# A nanobody against an aromatic helix and its neighbouring strand

A tryptophan sits near the end of a helix in a bacterial nucleotidyltransferase domain-containing protein, the target here. Tyrosines and glutamates line the same helix, and a nearby strand offers backbone groups for hydrogen bonding. The binder is a nanobody of 119 residues. All structures and binding effects described here are computed predictions, not experimental findings.

Target sequence: MKRSNEHIKSKVKQILETVAPNARILLYGSRARGDAKSDSDWDLLVILNKEKIEPSDYELISYPIYELGWEIGEQFSVKLYSKAEWKKRSFTPFYKNVEREAVIL

Starting binder: QVKLQESGGGLVQPGGSLRLSCASSVPDLIILIAGWYRQAPGKQRELVAGILRNGNTYYADSVKGRFTISRDDAKNTVFLQMNSLTTEDTAVYYCNAEIWLDGEQYDYWGQGTQVTVSS

Backbone model:
Amino acid sequence: MKRSNEHIKSKVKQILETVAPNARILLYGSRARGDAKSDSDWDLLVILNKEKIEPSDYELISYPIYELGWEIGEQFSVKLYSKAEWKKRSFTPFYKNVEREAVIL
Amino acid sequence: QVKLQESGGGLVQPGGSLRLSCASSVPDLIILIAGWYRQAPGKQRELVAGILRNGNTYYADSVKGRFTISRDDAKNTVFLQMNSLTTEDTAVYYCNAEIWLDGEQYDYWGQGTQVTVSS
Repeated sequence: MKRSNEHIKSKVKQILETVAPNARILLYGSRARGDAKSDSDWDLLVILNKEKIEPSDYELISYPIYELGWEIGEQFSVKLYSKAEWKKRSFTPFYKNVEREAVIL
Repeated sequence: QVKLQESGGGLVQPGGSLRLSCASSVPDLIILIAGWYRQAPGKQRELVAGILRNGNTYYADSVKGRFTISRDDAKNTVFLQMNSLTTEDTAVYYCNAEIWLDGEQYDYWGQGTQVTVSS
């Protein structure tokens, strides 16, 4: 039985609230815009309330999401930033696209 | 520019073996997560195998017991050992990785390597 988009968002939110409490969780890309195909990635941005992101943050936060994807047959792409690192990118096209289209989870 | 280079594809008879590699010579690169995908003509790209830096792995049901994914972090290389190949394994195989370099994260897809299993 296929899982609904709302069920998938709920599972992602549940995991991230456990491993990254107080993080801002944004869905962007085609799944946020509503023009996704069935094989489209789930593009996630997680903004952490800390000064700097390190590789160990990926292992703690992103791995459970990728493992969920493997379990349920979905492809996830997770990007991590601290608040400071995200703010520094406000001039970039990526930042502007995310600010325009993202959905808060 | 960050690149991971695929190699090891080719033509093989049914029952044969191939070993695919996906490697980078860029210093200080960390492979956070890697996977092998494949796409046969007229079909969607599908995940074949995945591996995390902590050693956890995933295999599609169609390849379990025949394929083994592994990594050598000292060489920034990911491998896919493919045994007991059948014609159903014919496809272009792509390496995909999330990497960390110079304080930044990147999602990289390789150019693909053709695997053809044919009598």

Numbering runs sequentially along each chain and follows no antibody scheme. The binder's CDR1 and CDR2 loops meet target Tyr63 and Trp70, while CDR3 reaches target Tyr58 and the strand around Lys79. The binder also has a Tyr58 of its own. Each round edits the running best, initially the starting design.

## The helix and the edges of the site

According to the prediction, the R53N variant binds the target worse than the running best. In CDR2, Arg53 forms a salt bridge with target Glu59, rests against target Tyr63 and hydrogen-bonds to that tyrosine through its backbone. The variant cannot be placed reliably. Asparagine is shorter and uncharged, so loss of the salt bridge is a plausible cause. Arg53 stays.

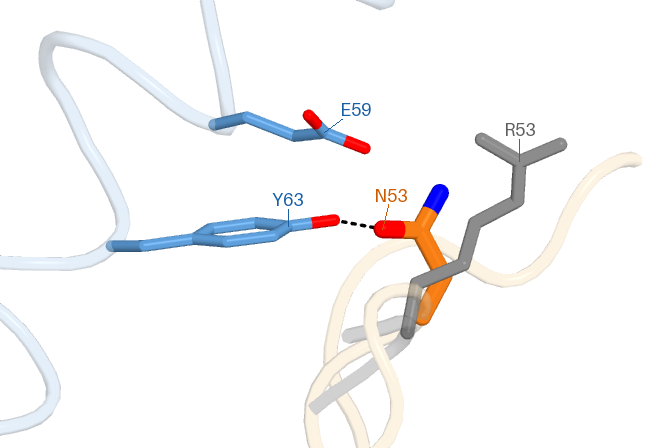
R53N beside target Glu59 and Tyr63, with the old side chain gray, the new one orange and target residues blue. Dashes in these pictures mark polar contacts in a single prediction; the discussion ignores those that don't recur across predictions.

The next round brings I33M/N56V/E104D, which makes no appreciable difference to predicted binding. In CDR1, Met33 lies against target Tyr66 and Trp70 as isoleucine does, and in CDR3, Asp104 keeps the salt bridge to target Arg89. Val56 in CDR2 gives up a hydrogen bond to target Glu67 and only grazes the helix. That bond may be dispensable, although the other edits could mask its loss. The edits are not kept.

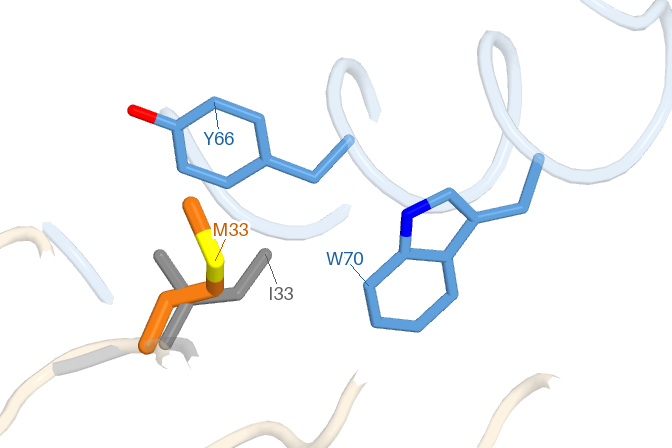
I33M beside target Tyr66 and Trp70.

Here is what Q105G does to this binder: it leaves predicted affinity about the same. Gln105 in CDR3 lies against target Tyr58 and Lys79 and hydrogen-bonds to that tyrosine and the backbone of target Leu80. Glycine offers only a backbone hydrogen bond to Lys79. New contacts elsewhere may compensate: binder Glu104 pairs with Lys79, and binder Gln44 and Tyr58 hydrogen-bond to target Ser38 and the Trp70 backbone, respectively. The starting design remains the running best.

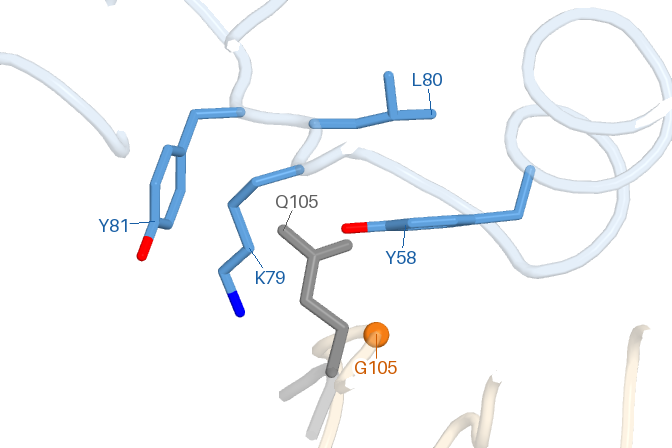
Q105G with target Tyr58, Lys79, Leu80 and Tyr81.

The Y58E variant is predicted to bind far less tightly than the running best. The binder's Tyr58, in CDR2, leans on target Trp70, and with glutamate there no dependable binding arrangement emerges. A carboxylate is costly to remove from water and probably makes a poor substitute for an aromatic ring against the indole. The edit is dropped.

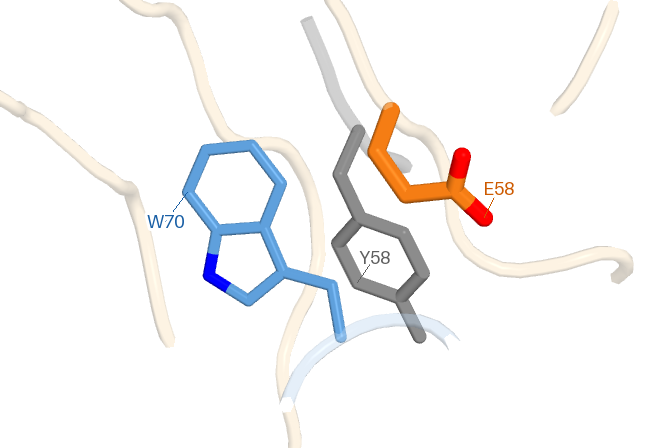
Binder edit Y58E beside target Trp70.

## CDR3 at the strand, CDR2 at the helix

The binder with Q105A/Y106N/D107E is a far stronger predicted hit than the running best. Ala105 loses the glutamine's hydrogen bonds but still touches target Tyr58, and its backbone bonds to target Lys79. Asn106 brushes Lys79, whereas the tyrosine it replaces has no steady contact, and neither acid at binder position 107 has a lasting partner. Elsewhere, binder Ile30 meets target Pro55, and binder Tyr37 loses its packing against target Gln75. These modest changes do not explain so large a gain, and no single edit can take the credit. All three are carried forward.

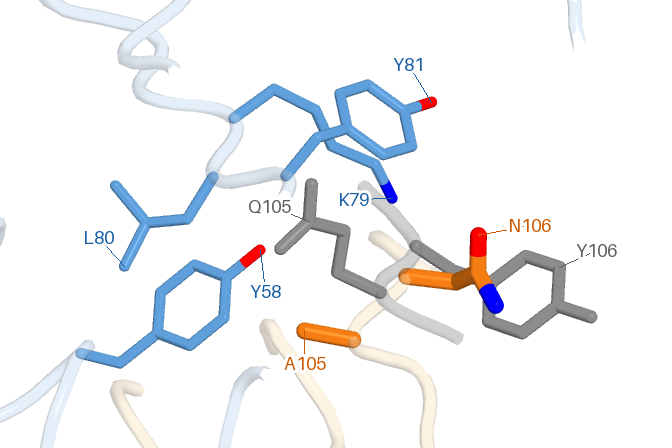
Q105A and Y106N with target Tyr58, Lys79, Leu80 and Tyr81.

Grafting G50L/R53F/A105L onto the running best greatly loosens its modelled grip. The variant has no trustworthy placement, so only the old contacts offer clues. Phenylalanine cannot replace the salt bridge from binder Arg53 to target Glu59. The leucines add bulk where binder Gly50 skims target Trp70 and binder Ala105 meets target Tyr58. Lost charge or crowding could be responsible, and the set is discarded.

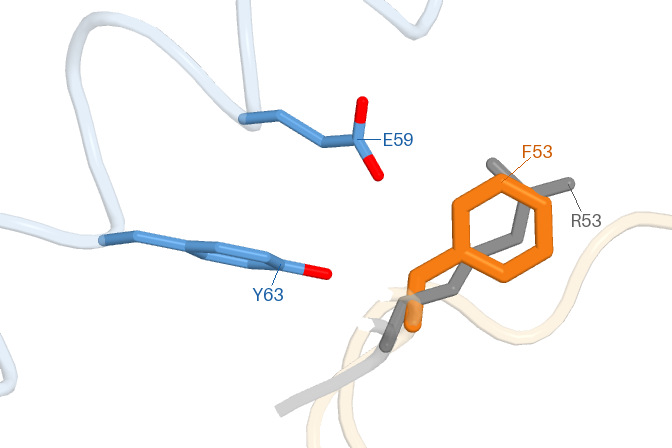
R53F beside target Glu59 and Tyr63.

According to the prediction, L52R/T57I/E104L binds far worse than the running best. Leu52 in CDR2 nestles among target Tyr63, Glu67 and Trp70, but arginine keeps only Tyr63. Binder Ile57 loses the threonine's faint contact with Trp70, and Leu104 trades a marginal contact with target Arg89 for packing against Tyr81.

The whole binder shifts. Its Leu32, Leu47 and Glu98 gain contacts with target Glu59, Trp70 and Tyr58, respectively, while its Ile30 leaves Pro55, its Ile33 leaves Trp70 and its Leu32 loses a backbone hydrogen bond to Tyr63. Disturbed packing around binder position 52 is one plausible cause. None of the edits is retained.

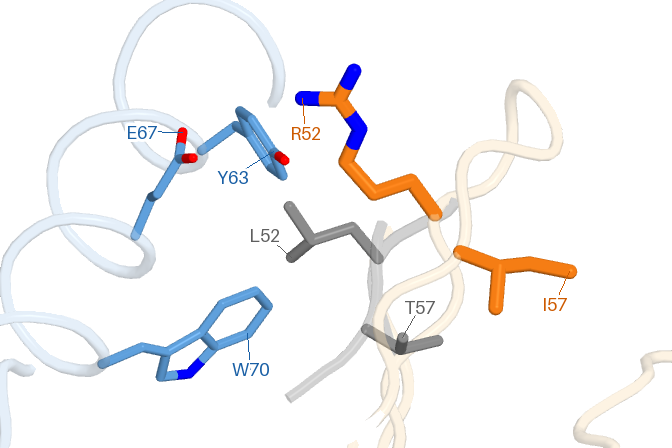
L52R and T57I with target Tyr63, Glu67 and Trp70.

Consider L52D/R53E/Y58N. It severely hurts predicted binding, leaving the binder's position uncertain. The edits remove the leucine and tyrosine that cover target Trp70 and reverse the charge facing target Glu59. Two new acids beside target Glu59 and Glu67 would be expected to repel the helix, though that effect cannot be separated from the lost packing. The running best stands.

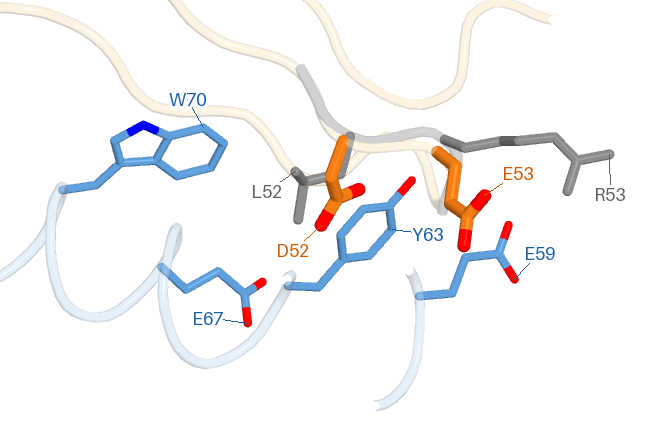
L52D and R53E, laid onto the earlier design's pose, with target Glu59, Tyr63, Glu67 and Trp70.

## Around target Pro55 and Tyr58

Here is what W100F/A105Q/E107D does: it lowers predicted affinity. Trp100 in CDR3 spreads across target Ile53, Glu54, Pro55 and Tyr58, while the smaller phenylalanine reaches only Pro55 and Tyr58. Binder Gln105 stays against target Tyr58 and bonds to the Val78 backbone, but the backbone bond to Lys79 is absent. Binder position 107 still has no steady partner. Reduced ring coverage may explain the decline, although this round does not isolate it. The edits are set aside.

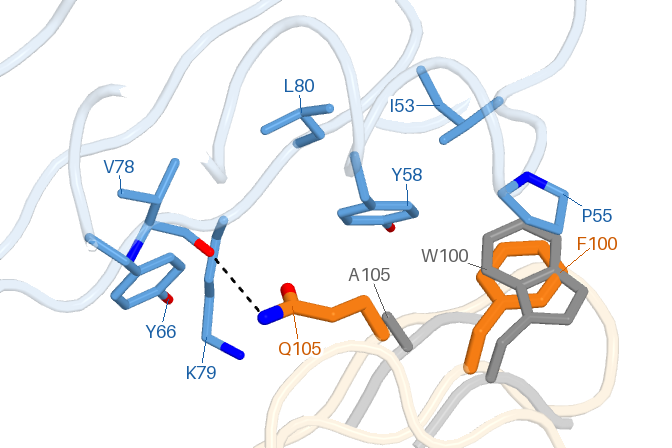
W100F and A105Q with target residues including Ile53, Pro55, Tyr58, Val78 and Lys79.

The R53S/A105R/E107D variant is computed to bind much less tightly than the running best, and it finds no well-defined position. Serine cannot reproduce the salt bridge from binder Arg53 to target Glu59. Arginine replaces the binder's small Ala105 with a long cation near target Lys79, which may also be unfavourable, while E107D shortens a side chain with no regular contact. The variant is not kept.

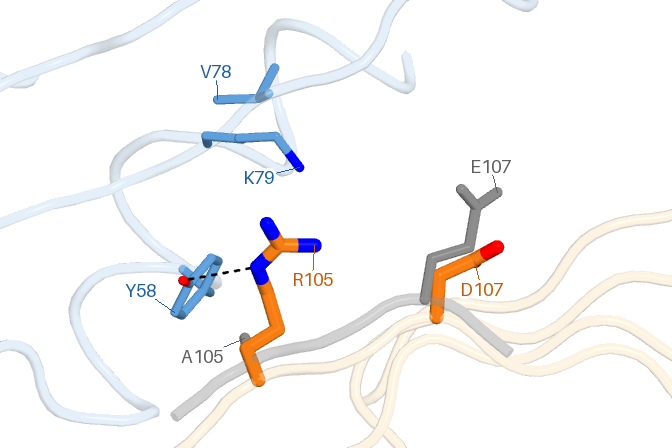
A105R and E107D with target Tyr58, Val78 and Lys79.

The binder with N54I/Y58Q/W100I is a far weaker predicted hit. In the running best, Asn54 touches target Tyr63, binder Tyr58 meets target Trp70, and Trp100 covers the patch around target Pro55. The new contacts are too uncertain to describe. Removing aromatic rings from both ends of the helical site plausibly costs too much packing, and the edits are dropped.

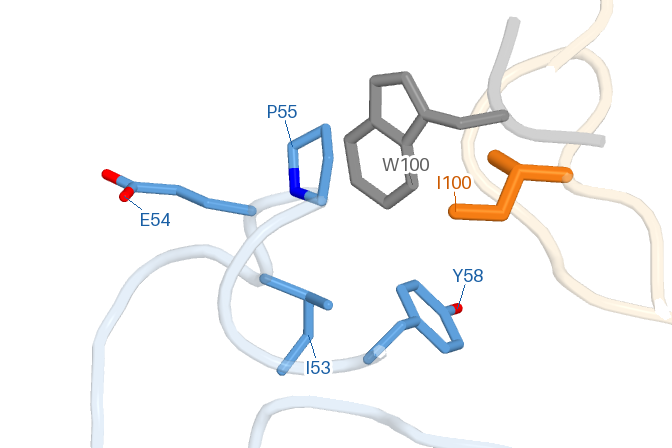
W100I with target Ile53, Glu54, Pro55 and Tyr58.

Grafting A105Q alone onto the running best leaves its predicted grip about the same. Glutamine preserves the contact with target Tyr58 and the backbone bond to Lys79, and adds a hydrogen bond to the target's Val78 backbone. Binder Ile33 exchanges target Trp70 for Tyr58 and Tyr63, and binder Trp100 leaves target Tyr58.

Ala105 stays, but it appears to matter little. The earlier gain from Q105A/Y106N/D107E therefore probably owes more to position 106, position 107 or both. Likewise, the loss with W100F/A105Q/E107D probably comes from its other edits.

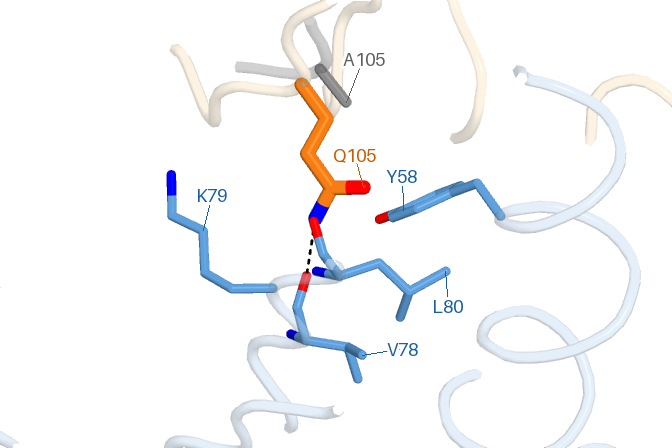
A105Q with target Tyr58, Val78, Lys79 and Leu80.

## The tyrosines along the helix

According to the prediction, the E98V variant binds far better than the running best. Glu98 in CDR3 lies against target Tyr58, and valine touches both that ring and target Tyr66. Binder Leu32, Ile33 and Leu47 gain packing with target Glu59, Tyr63 and Trp70, respectively, while binder Ile30 leaves target Pro55 and Trp100 leaves target Tyr58. A compact nonpolar side chain probably suits this aromatic surface because it fills space without burying a charge. The gain belongs to this single edit, and the variant becomes the running best.

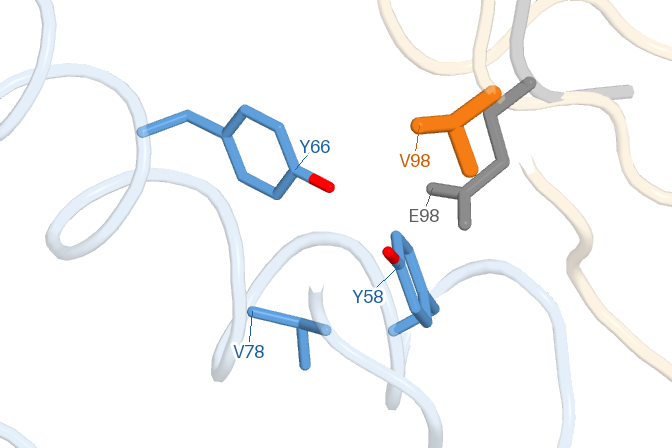
E98V with target Tyr58, Tyr66 and Val78.

Next comes N54T, which does not appreciably change predicted binding. At this CDR2 position, threonine rests against target Tyr63 just as asparagine does, suggesting that either small polar side chain will serve. Asn54 is retained.

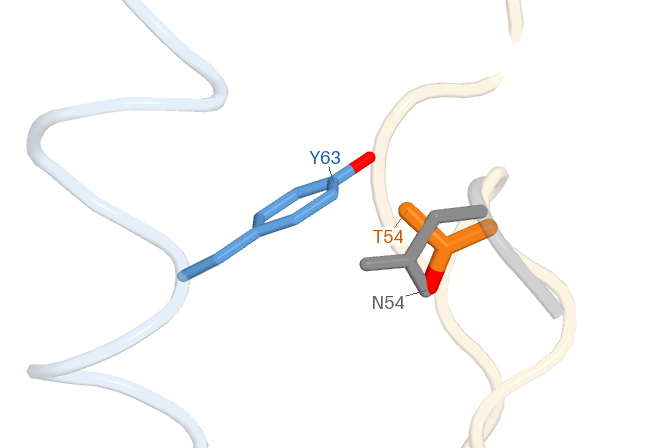
N54T beside target Tyr63.

Here is what L52W/A105L/E107L does: it sharply lowers predicted affinity. Binder Trp52 still meets target Tyr63 and Trp70 but loses Glu67. Nearby, binder Asn54 leaves Tyr63 and Asn56 loses its hydrogen bond to Glu67, suggesting that the larger ring unsettles CDR2. Binder Leu105 touches target Tyr58 and Leu80 but lacks the backbone bond to Lys79.

In the running best, Glu107 now hydrogen-bonds to target Ser77, close to the like charge of Asp41. Leucine removes both the bond and the possible repulsion, and only grazes target Tyr66 and Ser77. Binder Leu32 gains contact with target Pro55. Any of the edits could contribute to the loss, and none is kept.

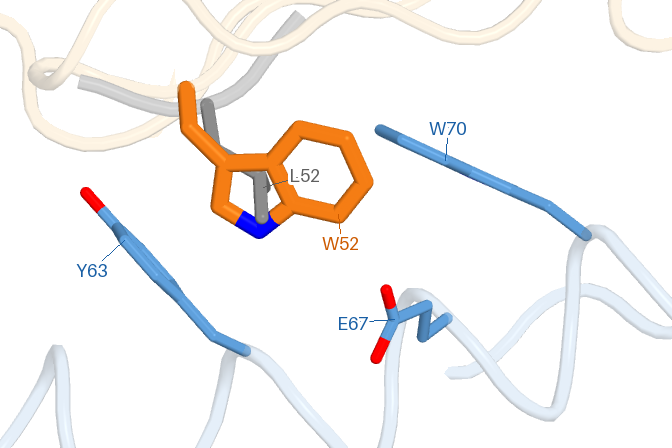
L52W with target Tyr63, Glu67 and Trp70.

The L32G/R53L/V98T variant is expected to bind far less tightly than the running best. In CDR1, glycine loses Leu32's packing against target Tyr58 and Glu59 and its backbone bond to Tyr63. Binder Leu53 only skims Glu59 and Tyr63, without the salt bridge or hydrogen bond, and Thr98 keeps target Tyr58 but loses Tyr66. Binder Arg45 pairs with target Asp41 and Trp100 regains target Tyr58, apparently too little to offset the losses along the helix. The edits are discarded.

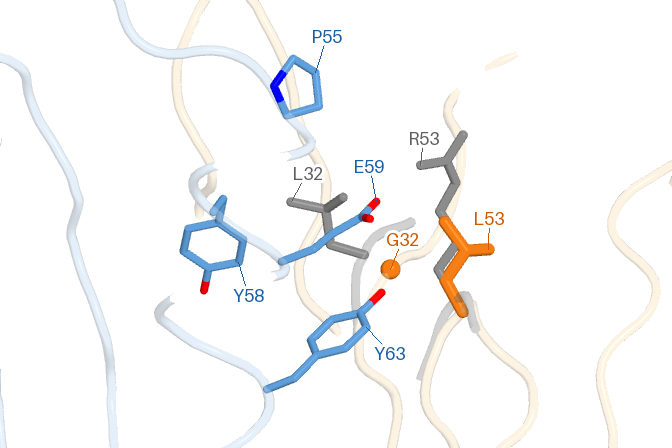
L32G and R53L with target Pro55, Tyr58, Glu59 and Tyr63.

## The interface as a whole

The best design overall carries E98V/Q105A/Y106N/D107E. It is predicted to bind far better than the start, and its interface is modelled with confidence.

Final binder: QVKLQESGGGLVQPGGSLRLSCASSVPDLIILIAGWYRQAPGKQRELVAGILRNGNTYYADSVKGRFTISRDDAKNTVFLQMNSLTTEDTAVYYCNAVIWLDGEANEYWGQGTQVTVSS

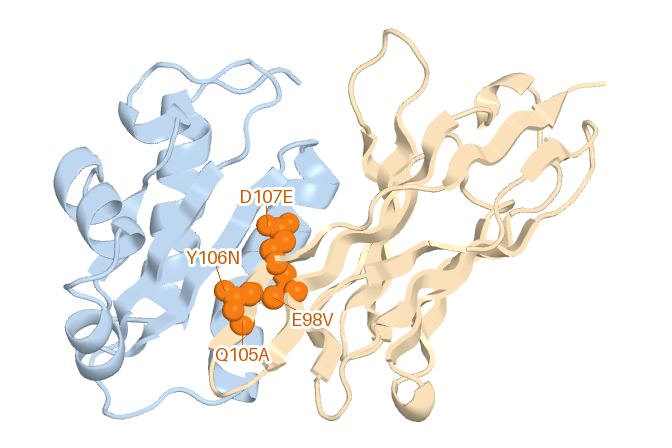
The final complex, with the target pale blue, the binder pale orange and side chains that differ from the start as orange spheres.

The predictions favor a binder that covers the helix's aromatic residues with well-fitted nonpolar side chains. Single edits support valine over glutamate at binder position 98, against target Tyr58 and Tyr66, and tyrosine over glutamate at binder position 58, against target Trp70. They also support the long, positive Arg53 opposite target Glu59, and every variant lacking it fares worse. Binder Leu32, Leu52 and the broad ring of Trp100 appear worth keeping, although that evidence comes from combined edits.

Near the strand, the predictions favor binder Asn106 and Glu107 taken together, which in the final model hydrogen-bond to target Lys79 and Ser77. There is latitude for alanine or glutamine at binder position 105, and for asparagine or threonine at 54. The changes they disfavor are acids in CDR2 facing the helix, charge or extra bulk at position 52, and smaller replacements for the aromatic rings that cover target Trp70 and Pro55.